Client: An arginine on a helix sits at the heart of this site. The target is the stress-induced morphogen from Pseudomonadota, and the binder is an antibody Fv.

Target: MNINQARITRFESDLRSAFQVGHLHIEDESHLHAGHAGAASGGGHFKLTIVAPEFEGMTKVARHRAIYAALNSHFPDAIHALTILAYTPSESTH

Starting binder: VH: QVQLVQSGAEVKKPGASVKVSCKASGYTFTNYEINWVRQATGQGLEWMGWIDARDGNTGYAQKFQGRVTMTRNTSISTAYMELSSLRSEDTAVYYCARLRSVDYVNGFGYWGQGTTVTVSS VL: QSVLTQPPSVSAAPGQKVTISCSGSSSNIGAFDVSWYQQLPGTAPKLLIYDNSERASGIPDRFSGSKSGTSATLGITGLQTGDEADYYCGTLEQPSSLENVFGGGTKLTVL

The two are predicted to dock like this:
Amino acid sequence: MNINQARITRFESDLRSAFQVGHLHIEDESHLHAGHAGAASGGGHFKLTIVAPEFEGMTKVARHRAIYAALNSHFPDAIHALTILAYTPSESTH
Amino acid sequence: QVQLVQSGAEVKKPGASVKVSCKASGYTFTNYEINWVRQATGQGLEWMGWIDARDGNTGYAQKFQGRVTMTRNTSISTAYMELSSLRSEDTAVYYCARLRSVDYVNGFGYWGQGTTVTVSS
Amino acid sequence: QSVLTQPPSVSAAPGQKVTISCSGSSSNIGAFDVSWYQQLPGTAPKLLIYDNSERASGIPDRFSGSKSGTSATLGITGLQTGDEADYYCGTLEQPSSLENVFGGGTKLTVL
Repeated sequence: MNINQARITRFESDLRSAFQVGHLHIEDESHLHAGHAGAASGGGHFKLTIVAPEFEGMTKVARHRAIYAALNSHFPDAIHALTILAYTPSESTH
Repeated sequence: QVQLVQSGAEVKKPGASVKVSCKASGYTFTNYEINWVRQATGQGLEWMGWIDARDGNTGYAQKFQGRVTMTRNTSISTAYMELSSLRSEDTAVYYCARLRSVDYVNGFGYWGQGTTVTVSS
Repeated sequence: QSVLTQPPSVSAAPGQKVTISCSGSSSNIGAFDVSWYQQLPGTAPKLLIYDNSERASGIPDRFSGSKSGTSATLGITGLQTGDEADYYCGTLEQPSSLENVFGGGTKLTVL
């Protein structure tokens, strides 16, 4: 298991502890940025897609803040950059 | 019409505290954060922190951690920023600001008129 | 010490065009949309551009914005003397607290 796959498993655990996740996907996008990510590389680049009812009534920035709070311990060492797509269940069922 | 109306100018001595208010109108206060931004004379904009009007959660810029407290009173649609242990370099205009829309993570579409805080001995 | 780098000043004649750059990194401009603000002397900042290129309400189409990679650009055509102001770019920075960051500002002089 490469370091970023082990990291994603931990990110998913923290997000499921914080939110009643209906859908959760984390993509390692580190290959889109200079060089190849190795097992001992620095912080990764990730894209997160998450559906959770806790986002009801939240602004987009509030959803970002709630997600960053849940993943706080992983910055900056494990996460260098994170792109977030955060939806309510009603927003994801179109 | 969205408006943010701030309290009047303050003159303080070093070591004192100041509390600036920002009264919101023309929208549902609890649907947005209030952000605080300051600007010393002839200098750029410096973000200080945010308060979520719905639940009172805050986030502060690292520079101000331990000296700033942001609060709100939802019954009167008012946010507050208190800065303690004032120094002469805290002399600035302090603004409250709100995002243009709930659909974006930045873009302050509405600003208070500013509150001048002067710290002098 | 601004995270976002802007030229300190630009100038051009009335009727001309000017561009103002804003240079950042993958953790700010590379990750988030960019906004631009106009600050006339003695006034609060006013939002010009949001979401990289969208004009705020009431902003004429001679103001434009764009983003490429980790840089953003404000364009102003048909310069008027009333455009003399300080201009700031702004976005978020990806520390765990998601701080708002501004460029150092660019003073535009219309000669």

How does the antibody meet that arginine?

Consultant: Target R65 forms a salt bridge with heavy-chain E33 and lies against heavy-chain W50 and light-chain L98. Nearby, CDR-H3 covers target T59, K60, V61 and H64, while CDR-L3 reaches target Y68, N72 and a strand at A81 and L82. Numbering is sequential along each chain. All structures and binding effects here are computed, not measured.

Client: What happens to affinity with heavy-chain V105S?

Consultant: Predicted affinity falls. This CDR-H3 valine rests against target K60, V61 and H64, and a small polar serine probably covers that patch poorly. The variant has no reliable modelled placement, so its contacts are unknown.

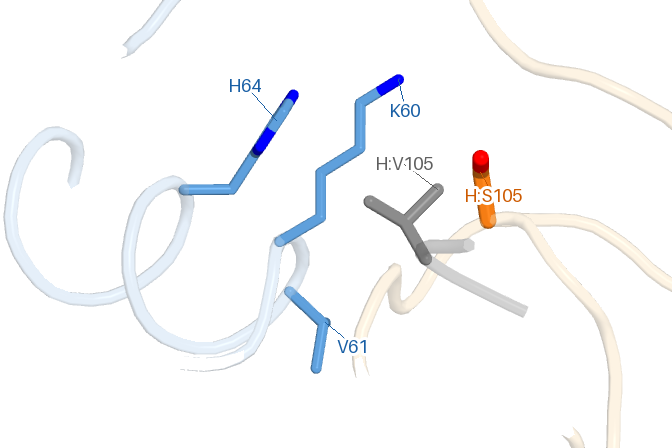
Heavy-chain V105S laid onto the earlier pose, with the old side chain gray, the new one orange, and target K60, V61 and H64 blue. Dashes in these pictures mark polar contacts in a single prediction; a bond that most other predictions lack is treated as absent in the text.

Client: How does light-chain F32D affect the favourability of binding?

Consultant: It goes down in the prediction. The CDR-L1 phenylalanine only grazes target H64 and Y68. A charge may be unwelcome beside those rings, but the new complex is too uncertain to show why.

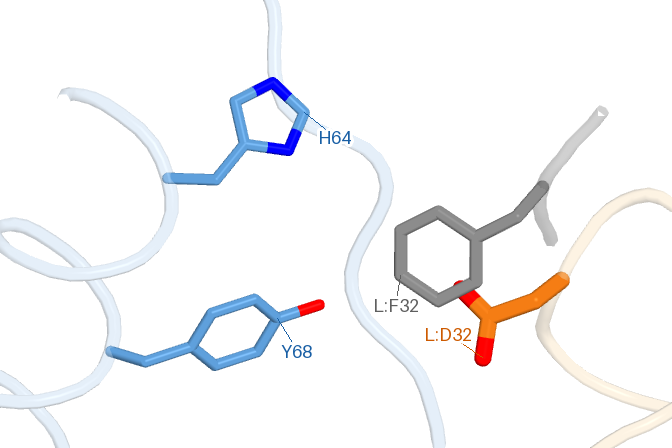
Light-chain F32D with target H64 and Y68.

Client: Is binding gained or reduced with heavy-chain V102P?

Consultant: Neither; predicted binding is about the same. In CDR-H3, proline keeps both the contact with target T59 and the backbone hydrogen bond to target K60. Since proline has no amide hydrogen, the binder presumably supplies the carbonyl.

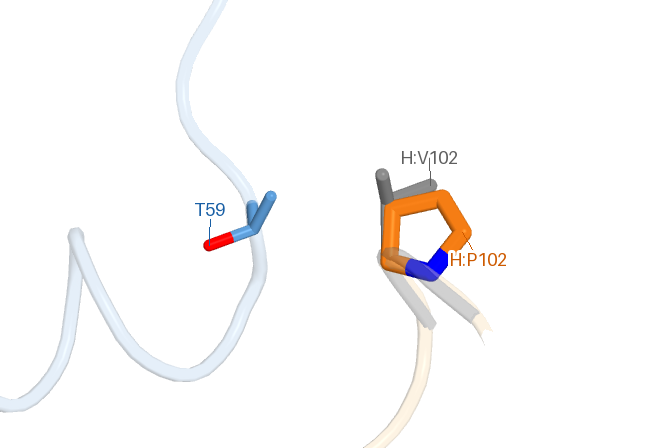
Heavy-chain V102P with target T59.

Client: What does light-chain P95G do to affinity?

Consultant: Computed affinity rises, making this the running best. The CDR-L3 proline brushes target Y68, and glycine brushes target F75 as well. Such faint contacts explain little, though a more flexible backbone may let the loop settle better.

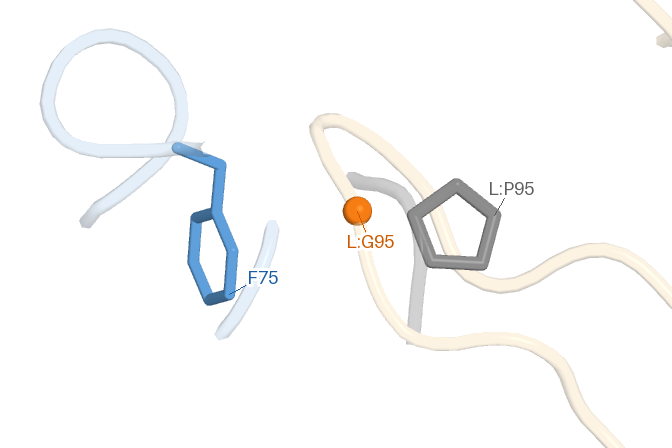
Light-chain P95G with target F75.

Client: Is binding more or less favourable with light-chain L98F?

Consultant: Less, by prediction, so leucine stays. It fits against target H64, R65 and Y68, and its backbone hydrogen-bonds to that arginine. Phenylalanine adds target V61, and other contacts appear elsewhere, but that bond disappears. The larger ring may push CDR-L3 out of position.

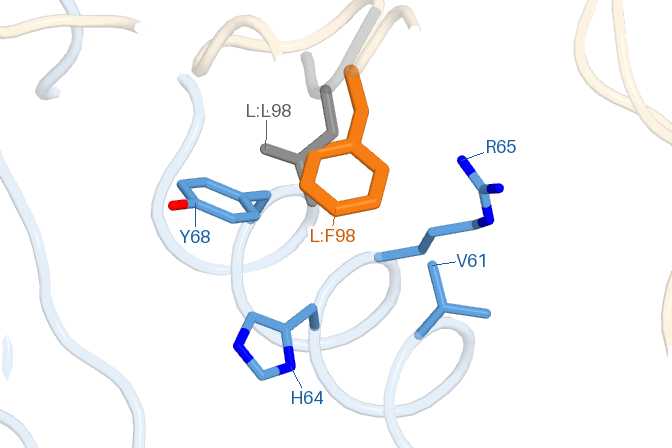
Light-chain L98F with target V61, H64, R65 and Y68.

Client: Is binding gained or reduced with heavy-chain V105L and light-chain E99D together?

Consultant: Gained, as modelled, and both changes enter the running best. Leucine meets target K60, V61 and H64 as valine does, perhaps filling the space more fully. Neither acid at light-chain 99 has a lasting target contact. Because the changes come together, neither can take the credit alone.

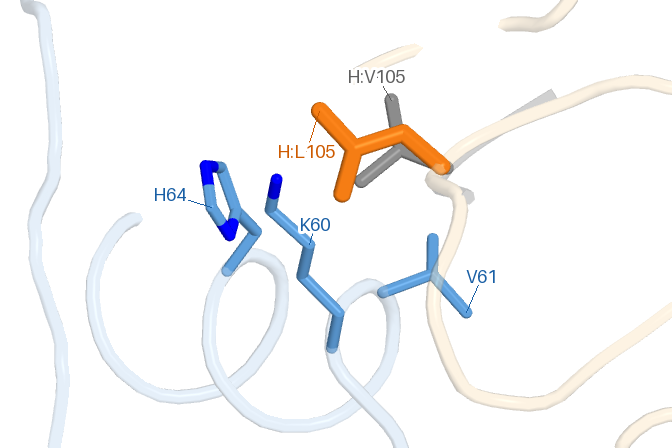
Heavy-chain V105L with target K60, V61 and H64.

Client: What happens to affinity with heavy-chain D103Q?

Consultant: Predicted affinity holds steady, and aspartate stays. Both residues only skim target K60 from CDR-H3, which suggests the negative charge contributes little despite the nearby lysine.

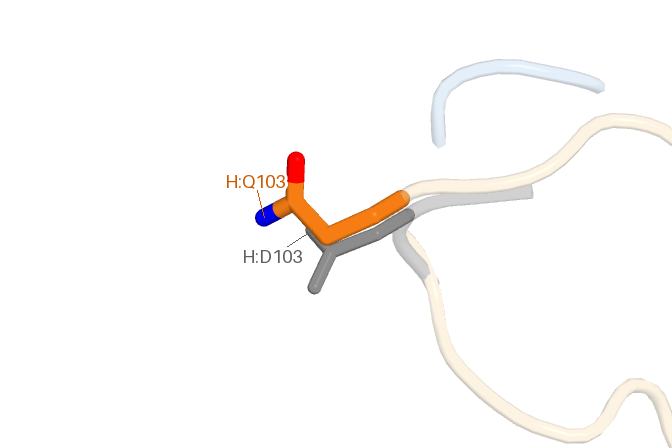
Heavy-chain D103Q, with no target residue close enough to draw.

Client: How does heavy-chain Y104S affect thermodynamic favourability?

Consultant: It is computed to go up, and serine joins the running best. The CDR-H3 tyrosine has only a glancing contact with target V61, and serine is similarly marginal against target K60 and V61. These contacts do not explain the gain.

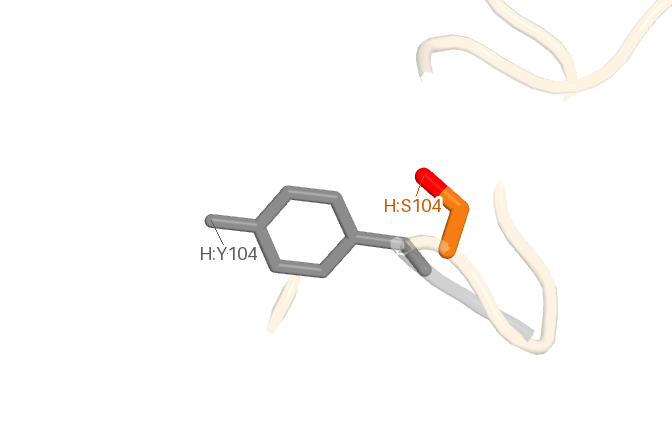
Heavy-chain Y104S, with no target residue near enough to show.

Client: Does heavy-chain V102Q gain or lose binding?

Consultant: Neither, in the prediction, so valine remains. Glutamine preserves the contact with target T59 and the backbone bond to target K60. With valine, proline and glutamine all comparable, the main chain seems to matter most here.

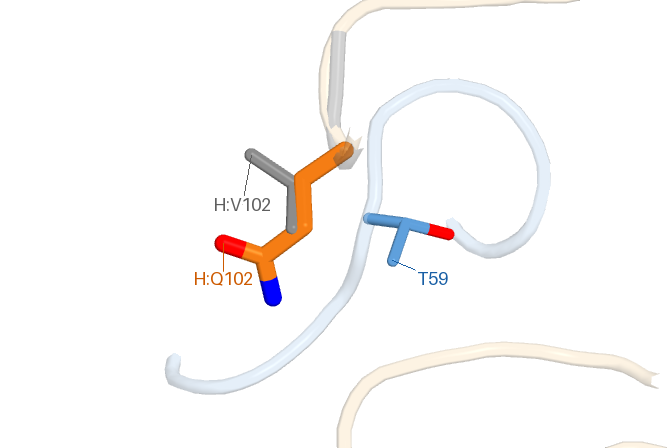
Heavy-chain V102Q with target T59.

Client: Where does affinity go with heavy-chain L105D?

Consultant: Modelled affinity falls. Aspartate loses leucine's contact with target H64 and scarcely reaches target K60 and V61. Elsewhere, the salt bridge to target R65 breaks, heavy-chain L99 leaves target V61, and light-chain Q94 loses its bond to target Y68. Together with the serine result, this suggests the position needs a nonpolar side chain, even beside a lysine.

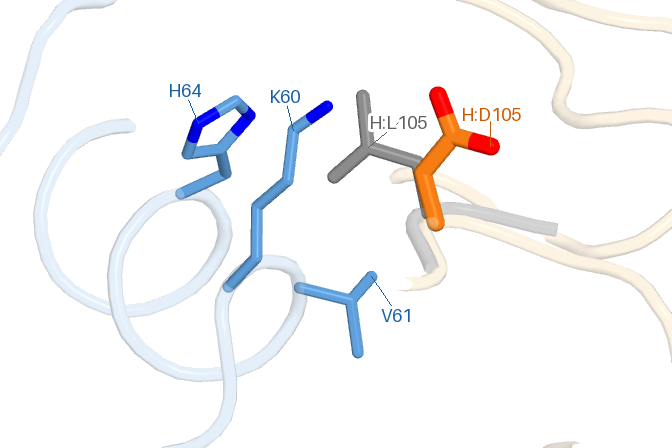
Heavy-chain L105D with target K60, V61 and H64.

Client: How is the favourability of binding affected by light-chain A31H?

Consultant: It is predicted to go up, and this design becomes the running best. Alanine has no stable target contact, whereas histidine hydrogen-bonds to the backbone of target L82 and leans on target T83. Extending CDR-L1 to that strand may help, since exposed backbone offers partners for polar side chains.

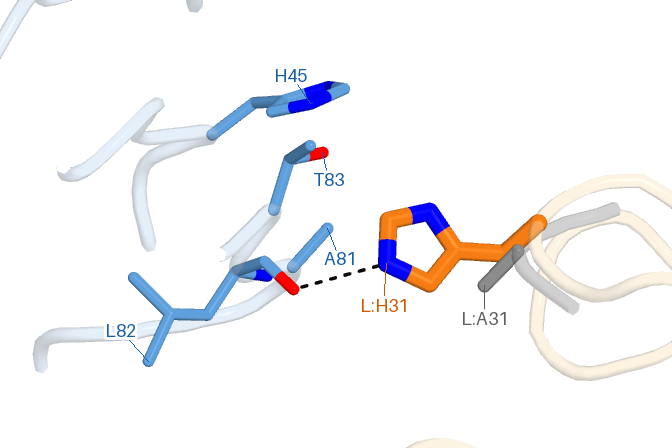
Light-chain A31H with target H45, A81, L82 and T83.

Client: Is binding gained or reduced with heavy-chain Y32F?

Consultant: Neither; computed binding is much the same, and tyrosine stays. This CDR-H1 residue has no consistent target contact. Without the hydroxyl, the ring settles against target T59, apparently to little effect.

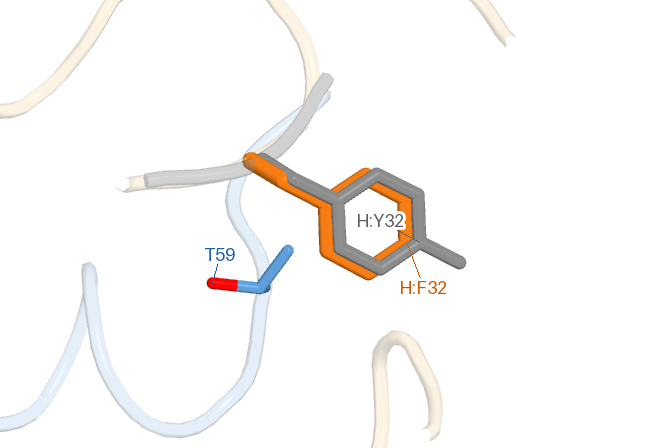
Heavy-chain Y32F with target T59.

Client: What happens to affinity with heavy-chain E33Y?

Consultant: Expected affinity falls. The CDR-H1 glutamate touches target V61 and pairs with the charge of target R65. Tyrosine lies against both, and target A62 too, but cannot form a salt bridge. The added surface probably fails to repay that loss.

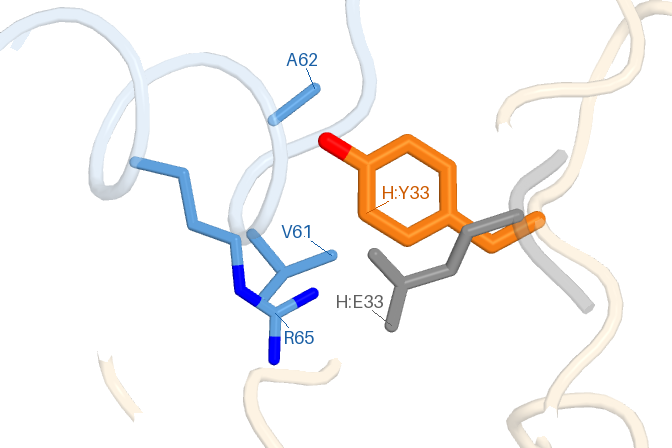
Heavy-chain E33Y with target V61, A62 and R65.

Client: Does heavy-chain D103P make binding more or less favourable?

Consultant: Less favourable, as modelled. Proline, like aspartate, hardly meets target K60, but contacts shift elsewhere: heavy-chain E33 loses target V61 and light-chain S96 loses target F75, while light-chain Q94 gains contacts. Since glutamine is tolerated, backbone restriction is a likelier cause than lost charge.

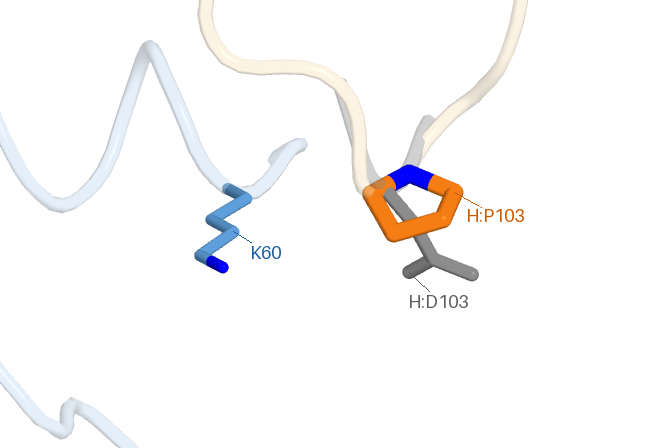
Heavy-chain D103P with target K60.

Client: Is binding gained or reduced with light-chain Q94L?

Consultant: Neither, by prediction, so glutamine is kept. From CDR-L3 it touches target A81 and hydrogen-bonds to target Y68 and the L82 backbone. Leucine instead nestles against target Y68, F75 and H80, while light-chain H31 and S96 pick up contacts. The new interactions appear to offset the lost ones.

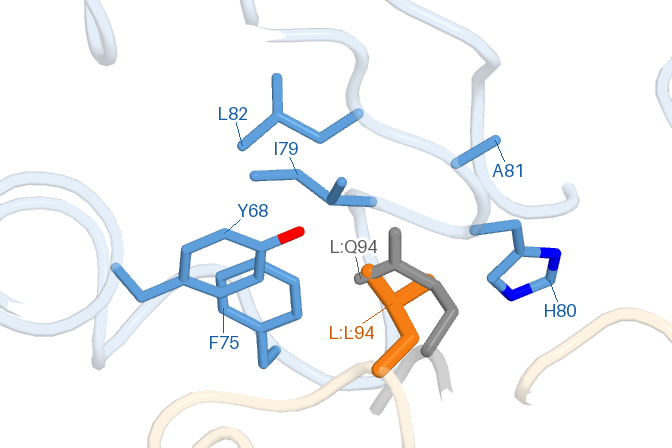
Light-chain Q94L with target Y68, F75, I79, H80, A81 and L82.

Client: What does light-chain H31S do to affinity?

Consultant: Predicted affinity holds steady, and histidine stays. Serine gives up the contacts with target L82 and T83 and only brushes target A81. Those contacts therefore seem dispensable, and may not explain histidine's advantage over alanine. A polar side chain might be enough.

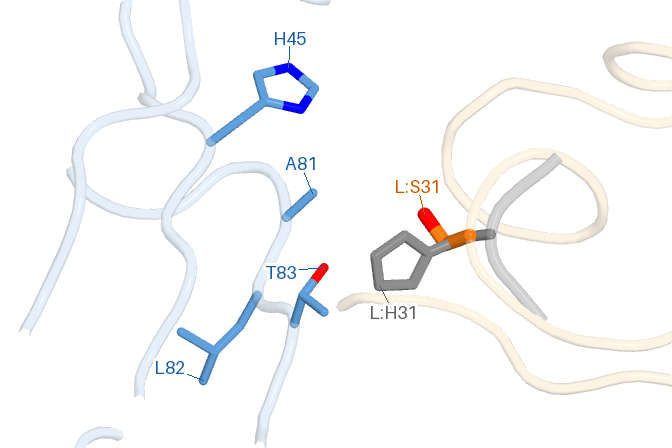
Light-chain H31S with target H45, A81, L82 and T83.

Client: How do heavy-chain E33M and light-chain S96D together affect favourability?

Consultant: It goes down in the prediction. Methionine touches target A62 but gives up target V61 and the salt bridge to target R65. In CDR-L3, aspartate trades serine's contact with target F75 for a hydrogen bond to target N72. The lost salt bridge echoes the tyrosine result, though either change could be responsible.

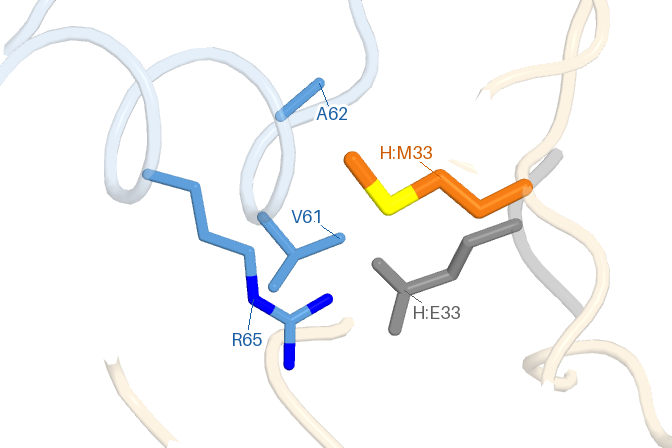
Heavy-chain E33M with target V61, A62 and R65.

Client: Which design is best overall?

Consultant: The one carrying heavy-chain Y104S and V105L with light-chain A31H, P95G and E99D. It is predicted to bind far better than the start, and its interface is modelled with confidence.

Its sequence: VH: QVQLVQSGAEVKKPGASVKVSCKASGYTFTNYEINWVRQATGQGLEWMGWIDARDGNTGYAQKFQGRVTMTRNTSISTAYMELSSLRSEDTAVYYCARLRSVDSLNGFGYWGQGTTVTVSS VL: QSVLTQPPSVSAAPGQKVTISCSGSSSNIGHFDVSWYQQLPGTAPKLLIYDNSERASGIPDRFSGSKSGTSATLGITGLQTGDEADYYCGTLEQGSSLDNVFGGGTKLTVL

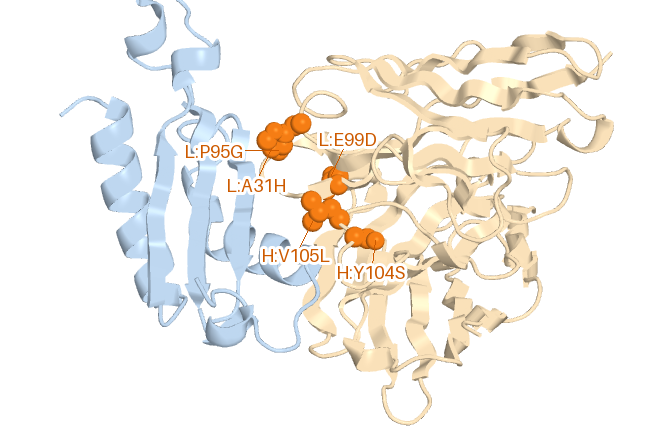
The whole final complex, with the target pale blue, the binder pale orange, and side chains that differ from the start as orange spheres.

Client: What does this target want from a binder?

Consultant: The predictions favour a charge pair surrounded by nonpolar contacts. Heavy-chain E33 supplies the acid for target R65, with heavy-chain W50 alongside. Target K60, V61 and H64 suit an aliphatic residue such as leucine at heavy-chain 105, and heavy-chain L99 also covers that valine. Light-chain L98 fits target H64 and Y68 while its backbone holds the arginine. Heavy-chain W50 and L99 are never varied, so their roles rest on contacts alone.

Around that core, the predictions favour glycine at light-chain 95, serine at heavy-chain 104, and histidine or serine at light-chain 31. Heavy-chain 102 accepts several side chains that keep its backbone bond, and light-chain 94 takes glutamine or leucine.

They argue against replacing the acid at heavy-chain 33, and against serine or aspartate at heavy-chain 105, proline at heavy-chain 103, phenylalanine at light-chain 98 and aspartate at light-chain 32. Extra contact is a poor trade in these predictions when it costs a polar bond to target R65.